Student: The target is a TraR/DksA family transcriptional regulator from Actinomycetota, possibly just one domain: MARVLHDRTISQLRARLEEEQSRILGLIGVYGQAMEEARMAEGAGERSSDPASAEAGAAATDYETQMSLQRNASLLLEKVNDALSKMDRNTYGDCDMCGKPIPVARLRYLPYIDSCIECAARS

The starting minibinder has 68 residues: DEDEEDEERRRRRRRRLRVLLRLAKRIMKDLKKFLKSPGISKSNRKQARKNLRQVFRIIQKLMQELKA

Where do they meet?

Tutor: The binder's first helix lies along a helical surface including target Tyr31, Asp62, Leu69 and Leu76. Its loop and second helix reach target Ser115 and Asn72. All structures and outcomes here are predictions, with no experiment behind them. Each step alters the incumbent, the best design so far, and residues are the binder's unless I assign them to the target.

Student: Is p.Val19Gly/p.Gly39Phe/p.Ala48Gly/p.Gln54Leu deleterious to binding?

Tutor: Yes, severely so in the prediction. No reliable complex emerges. Gly39 originally makes a backbone hydrogen bond with target Ser115, while the other positions only graze the target. Phenylalanine may crowd that loop, and new glycines may loosen the helices, but the effects cannot be separated.

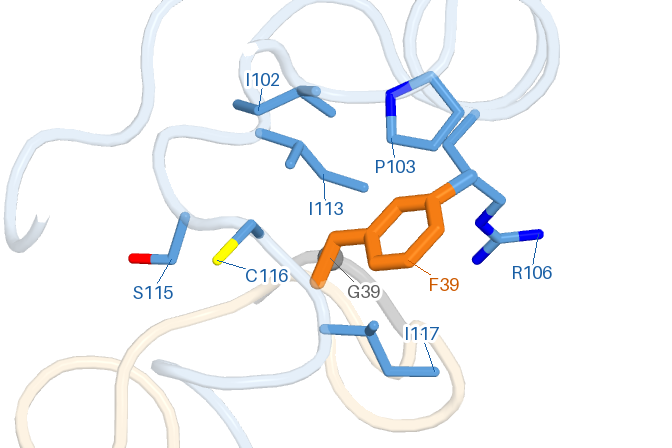
The p.Gly39Phe swap near target Arg106, Ile113 and Ser115, with the old residue gray, the new orange and the target's residues blue. Throughout, dashed lines are the polar contacts of just the one model drawn; the text goes by what most predictions agree on, which may be fewer bonds.

Student: What verdict would you give p.Leu23Met/p.Lys33Arg?

Tutor: Favourable; predicted binding goes up, and this becomes the incumbent. Met23 keeps leucine's contacts with target Leu27 and Tyr31 but leaves target Leu69. Arg33 still meets target Leu110 and adds a salt bridge to target Glu20, despite the like charge of target Arg23 nearby. Either swap could be responsible.

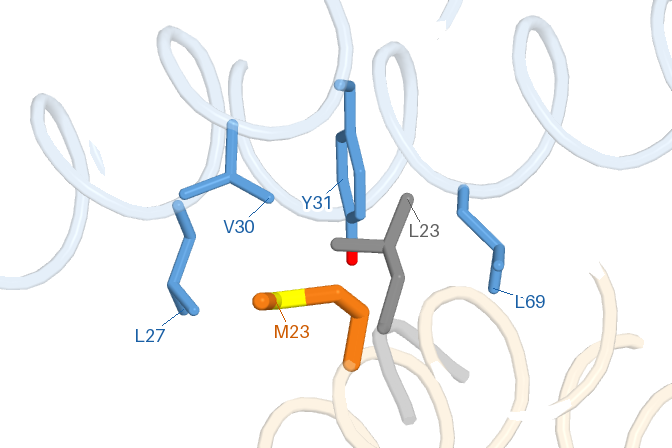
The p.Leu23Met swap with target Leu27, Tyr31 and Leu69.

Student: Does p.Asn51Ile bind less or more avidly than the incumbent?

Tutor: Less avidly, as modelled. In the second helix, isoleucine touches target Asn72 and Leu75 but cannot supply asparagine's hydrogen bond to the former. Gln54 also loses its bonds to target Ser68 and Asn72. This patch seems to prefer polar partners.

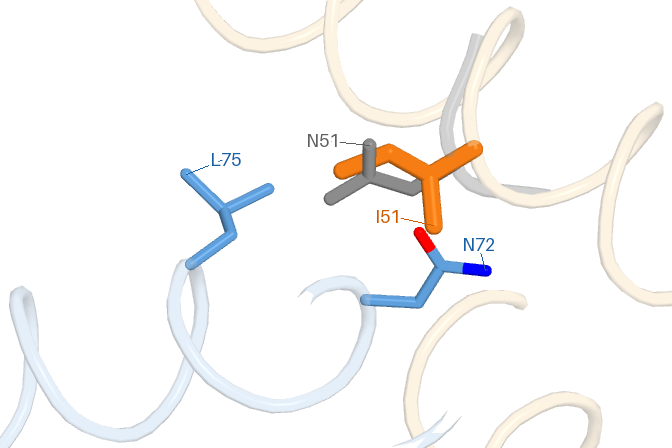
The p.Asn51Ile swap with target Asn72 and Leu75.

Student: Is p.Arg13Ala deleterious?

Tutor: Yes, it is predicted to be. Arg13, in the first helix, rests against target Ala58 and forms a salt bridge with target Asp62. Alanine merely brushes target Glu42, and the binder sits differently, suggesting that the long, positive side chain helps position it.

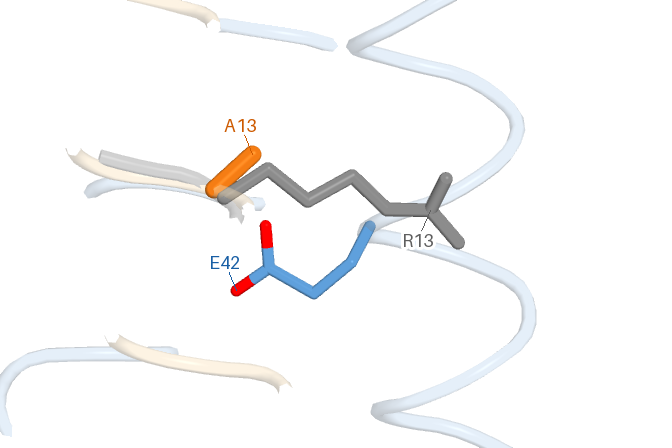
The p.Arg13Ala swap near target Glu42, with the old binder superimposed on the new pose.

Student: Your verdict on p.Ile27Phe/p.Phe34Trp?

Tutor: Strongly unfavourable; computed binding falls sharply. Phe27 adds target Asn72 to isoleucine's contacts with target Leu69 and Ala73. Trp34 spreads from target Tyr112 to target Leu75, Lys79 and Leu110. Meanwhile, Gln54 loses its hydrogen bonds and Val55 leaves target Asn72, so the added bulk may displace the second helix.

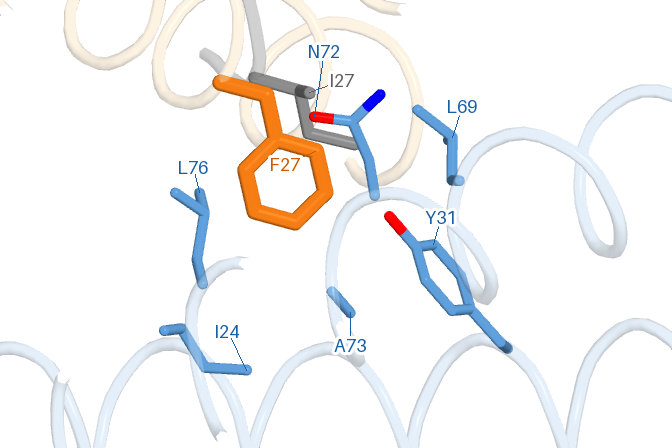
The p.Ile27Phe swap with target Leu69, Asn72, Ala73 and Leu76.

Student: Does p.Val55Thr bind less or more avidly?

Tutor: More avidly, by prediction, making it the incumbent. Valine simply leans on target Asn72; threonine, similar in shape, hydrogen-bonds to it through a hydroxyl. That plausibly outweighs Gln54 losing its bond to target Ser68. Phe34 also regains contact with target Lys79.

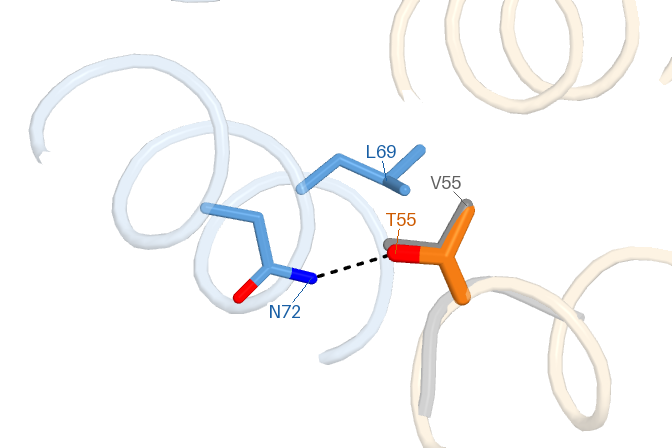
The p.Val55Thr swap with target Leu69 and Asn72.

Student: Does p.Arg13Met/p.Leu20Trp harm binding?

Tutor: Yes, greatly, in the model. The binder finds no convincing placement. Methionine cannot keep the salt bridge to target Asp62. Leu20 nestles among target Tyr31, Asp62, Thr65, Gln66 and Leu69, where tryptophan may be too large.

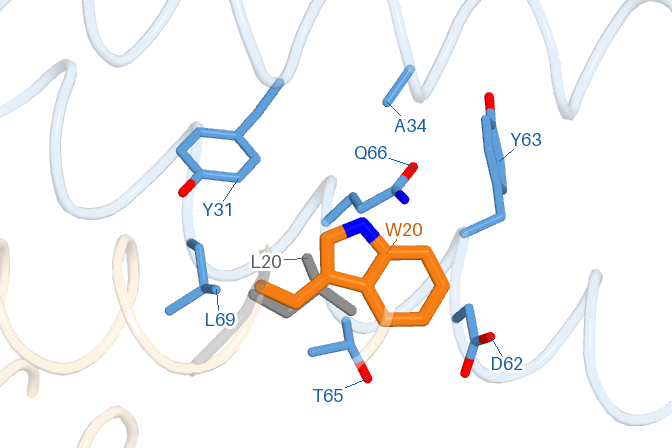
The p.Leu20Trp swap among target Tyr31, Asp62, Thr65, Gln66 and Leu69, with the variant superimposed on the earlier pose.

Student: How would you judge p.Arg12Trp/p.Arg13Ala/p.Leu20Ile/p.Arg33His?

Tutor: Very unfavourable; predicted binding drops steeply. Without a dependable complex, the new contacts are unknown. In the incumbent, Arg12 skims target Glu55, Arg33 meets target Leu110, and Leu20 fills its niche. Removing Arg13 already hurts alone, and the other swaps may compound that.

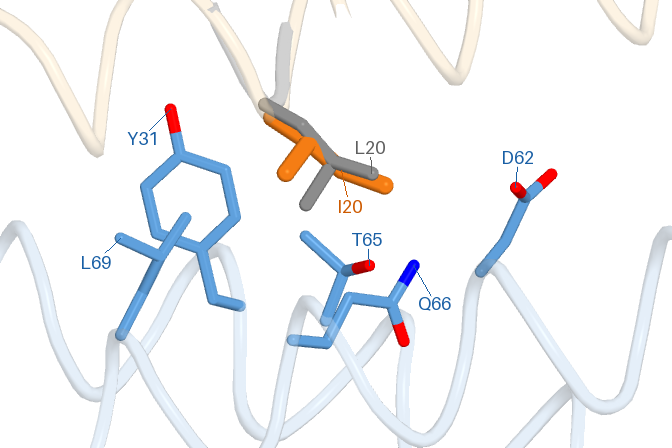
The p.Leu20Ile swap among target Tyr31, Asp62, Thr65, Gln66 and Leu69, with the variant overlaid on the earlier pose.

Student: Does p.Ala48Met bind less or more avidly?

Tutor: About equally, as computed, so the incumbent stays. Alanine in the second helix hardly reaches target Leu75, whereas methionine lies against target Leu75, Leu76 and Lys79. Arg9 gains a salt bridge to target Glu55, but Phe34 leaves target Lys79, so gains and losses may cancel.

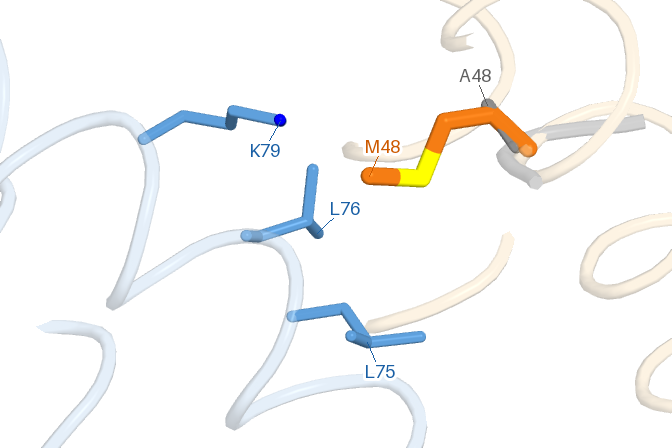
The p.Ala48Met swap with target Leu75, Leu76 and Lys79.

Student: Is p.Arg13Asn/p.Met23Lys/p.Pro38Glu/p.Gly39Arg deleterious?

Tutor: Yes, the predicted loss is large. No trustworthy pose remains. Arg13's charge disappears, and lysine brings charge where Met23 meets target Tyr31, Leu69 and Gln70. The loop loses Pro38, which touches target Arg106, and Gly39, whose backbone bonds to target Asp114 and Ser115. No single swap can be blamed.

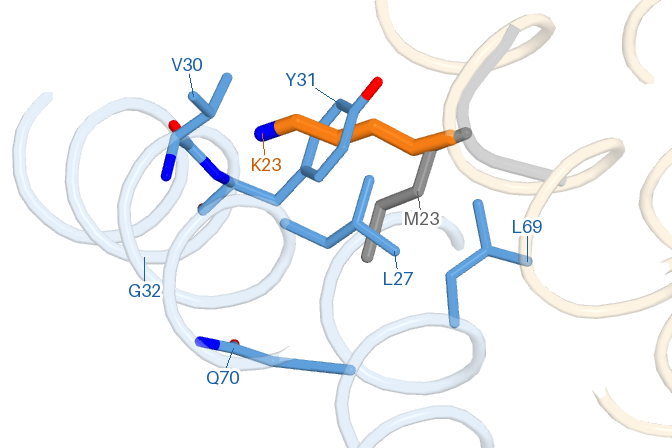
The p.Met23Lys swap near target Tyr31, Leu69 and Gln70, with the variant superimposed on the earlier pose.

Student: What is the verdict on p.Leu20Tyr/p.Met23Phe?

Tutor: Unfavourable; modelled binding goes far down. The binder's placement becomes uncertain. Leu20 and Met23, a helical turn apart, share target Tyr31 and Leu69, and two rigid rings may not fit where those more pliable chains do.

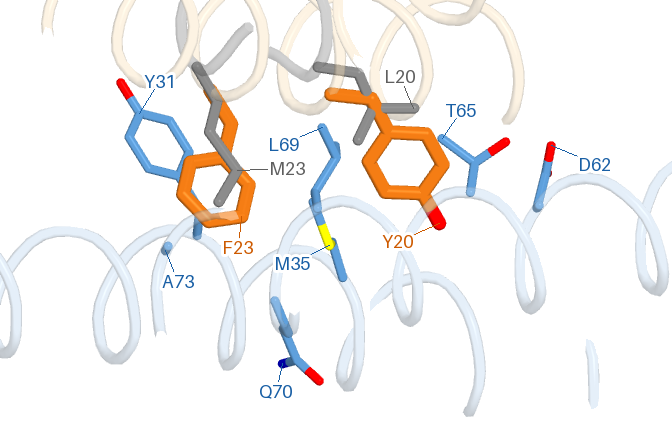
The p.Leu20Tyr/p.Met23Phe swaps near target Tyr31, Asp62, Thr65, Leu69 and Gln70.

Student: Is p.Arg22Lys a weaker or stronger binder?

Tutor: Neither; predicted binding is about equal, and the incumbent stands. Lysine keeps the charge and settles against target Tyr31, which arginine only grazes. Arg9 gains a salt bridge to target Glu55, while Ser37 leaves target Tyr109. Either basic residue seems acceptable.

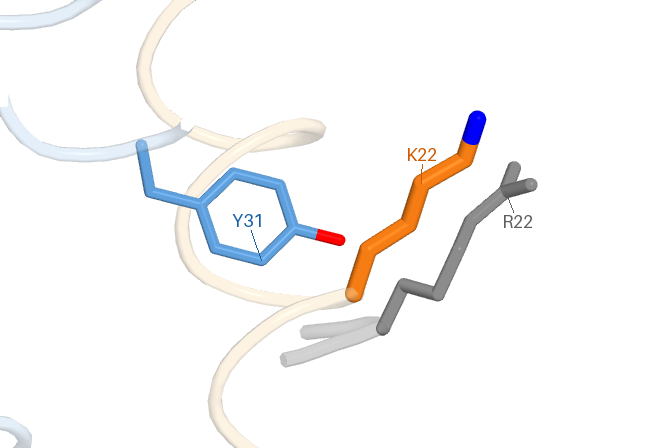
The p.Arg22Lys swap with target Tyr31.

Student: Is p.Lys42Asn deleterious?

Tutor: No, it is computed to be neutral and is not kept. Lys42, early in the second helix, touches target Ser123, and asparagine adds hydrogen bonds there. Bonds to an exposed chain end may offer little over bonds to water.

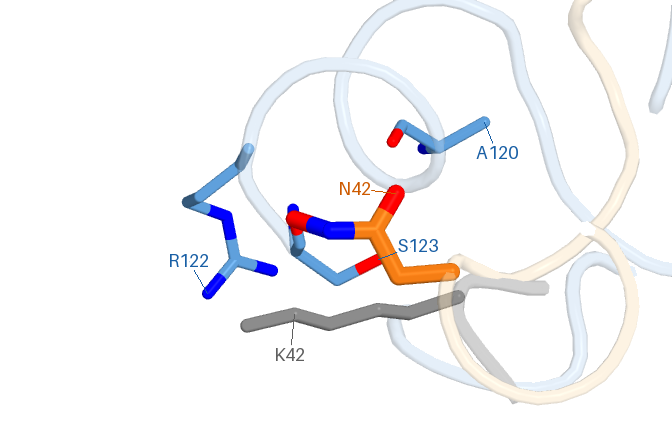
The p.Lys42Asn swap with target Ala120, Arg122 and Ser123.

Student: What verdict does p.Pro38Gly get?

Tutor: Favourable; predicted binding rises, giving a new incumbent. Proline rests against target Arg106, whereas glycine hydrogen-bonds to it through the backbone. Ser37 now does likewise, and Arg45 bonds to the backbone of target Ala120. Glycine's flexibility probably lets the loop settle into place.

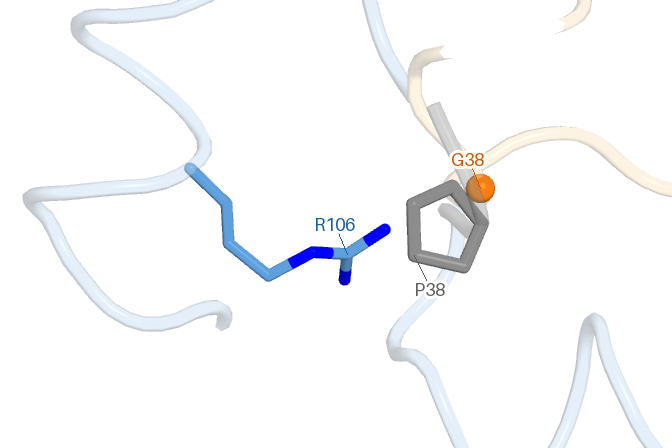
The p.Pro38Gly swap with target Arg106.

Student: Does p.Phe34Leu/p.Ile40Val bind less or more avidly?

Tutor: About equally in the model, so the incumbent remains. Leu34 keeps target Leu110 and Tyr112 but gives up phenylalanine's reach to target Leu75, Leu76 and Lys79. In the loop, Val40, like isoleucine, only skims the region around target Asp114. The ring at 34 appears dispensable.

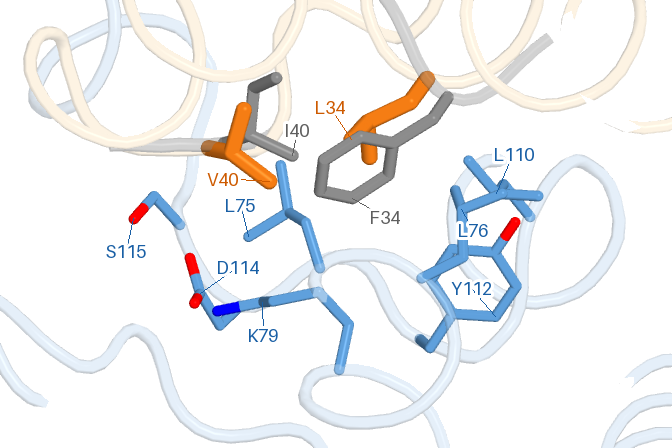
The p.Phe34Leu/p.Ile40Val swaps with target Leu76, Leu110, Tyr112 and Asp114.

Student: Is p.Arg22Lys/p.Arg26Pro/p.Phe34Leu/p.Phe56Gln deleterious?

Tutor: No, it is predicted to be advantageous and becomes the incumbent. Lys22 stays on target Tyr31, Leu34 meets target Leu76, Leu110 and Tyr112, and neither residue at 56 makes lasting contact. Pro26 retains target Leu27 while removing a positive charge beside target Arg23. That relief may help, though proline can strain a helix and this swap is never tested alone.

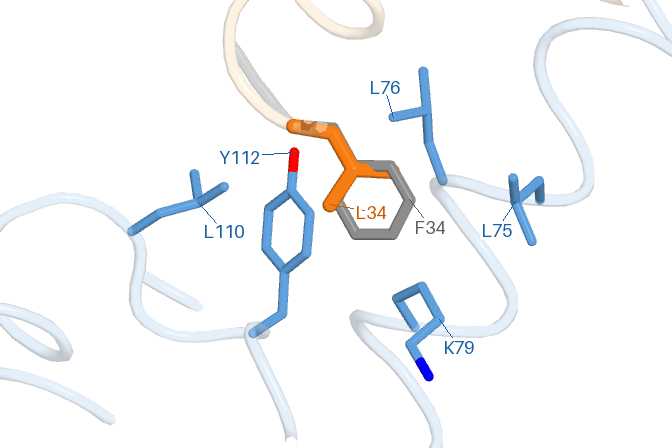
The p.Phe34Leu swap with target Leu75, Leu76, Lys79, Leu110 and Tyr112.

Student: Which design is best overall?

Tutor: That one, predicted to bind far better than the start, with a confidently modelled interface. It carries p.Arg22Lys/p.Leu23Met/p.Arg26Pro/p.Lys33Arg/p.Phe34Leu/p.Pro38Gly/p.Val55Thr/p.Phe56Gln.

Its sequence is: DEDEEDEERRRRRRRRLRVLLKMAKPIMKDLKRLLKSGGISKSNRKQARKNLRQTQRIIQKLMQELKA

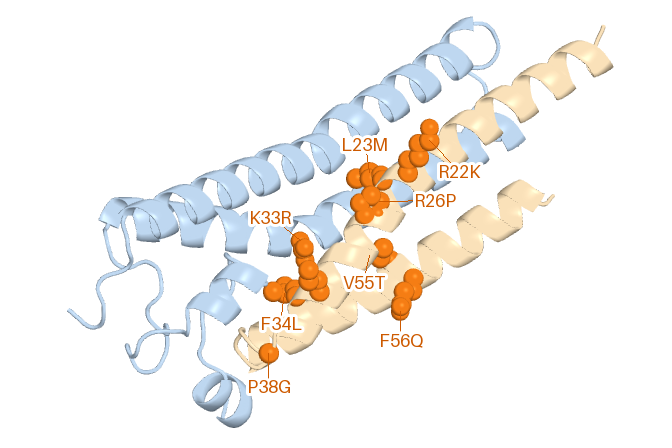
The final complex, with the target pale blue, the binder pale orange and side chains differing from the start as orange spheres.

Student: What does this target want from a binder?

Tutor: The predictions favour arginines at 13 and 16, facing the acidic patch around target Asp62. Further along that helix, they favour moderately sized hydrophobic residues: Leu20, Met23 and Ile27 around target Tyr31 and Leu69, then Leu31 and leucine or phenylalanine at 34 near target Leu76. Glycines at 38 and 39 suit backbone bonding to target Arg106, Asp114 and Ser115, while polar Asn51, Gln54 and Thr55 suit target Asn72.

They disfavour losing Arg13 or making position 51 hydrophobic. Aromatic rings at 20, 23 and 27, tryptophan at 34 and large residues at 39 also look risky, though that evidence comes only from combined swaps. Extra contacts at 42 or 48 bring no predicted gain.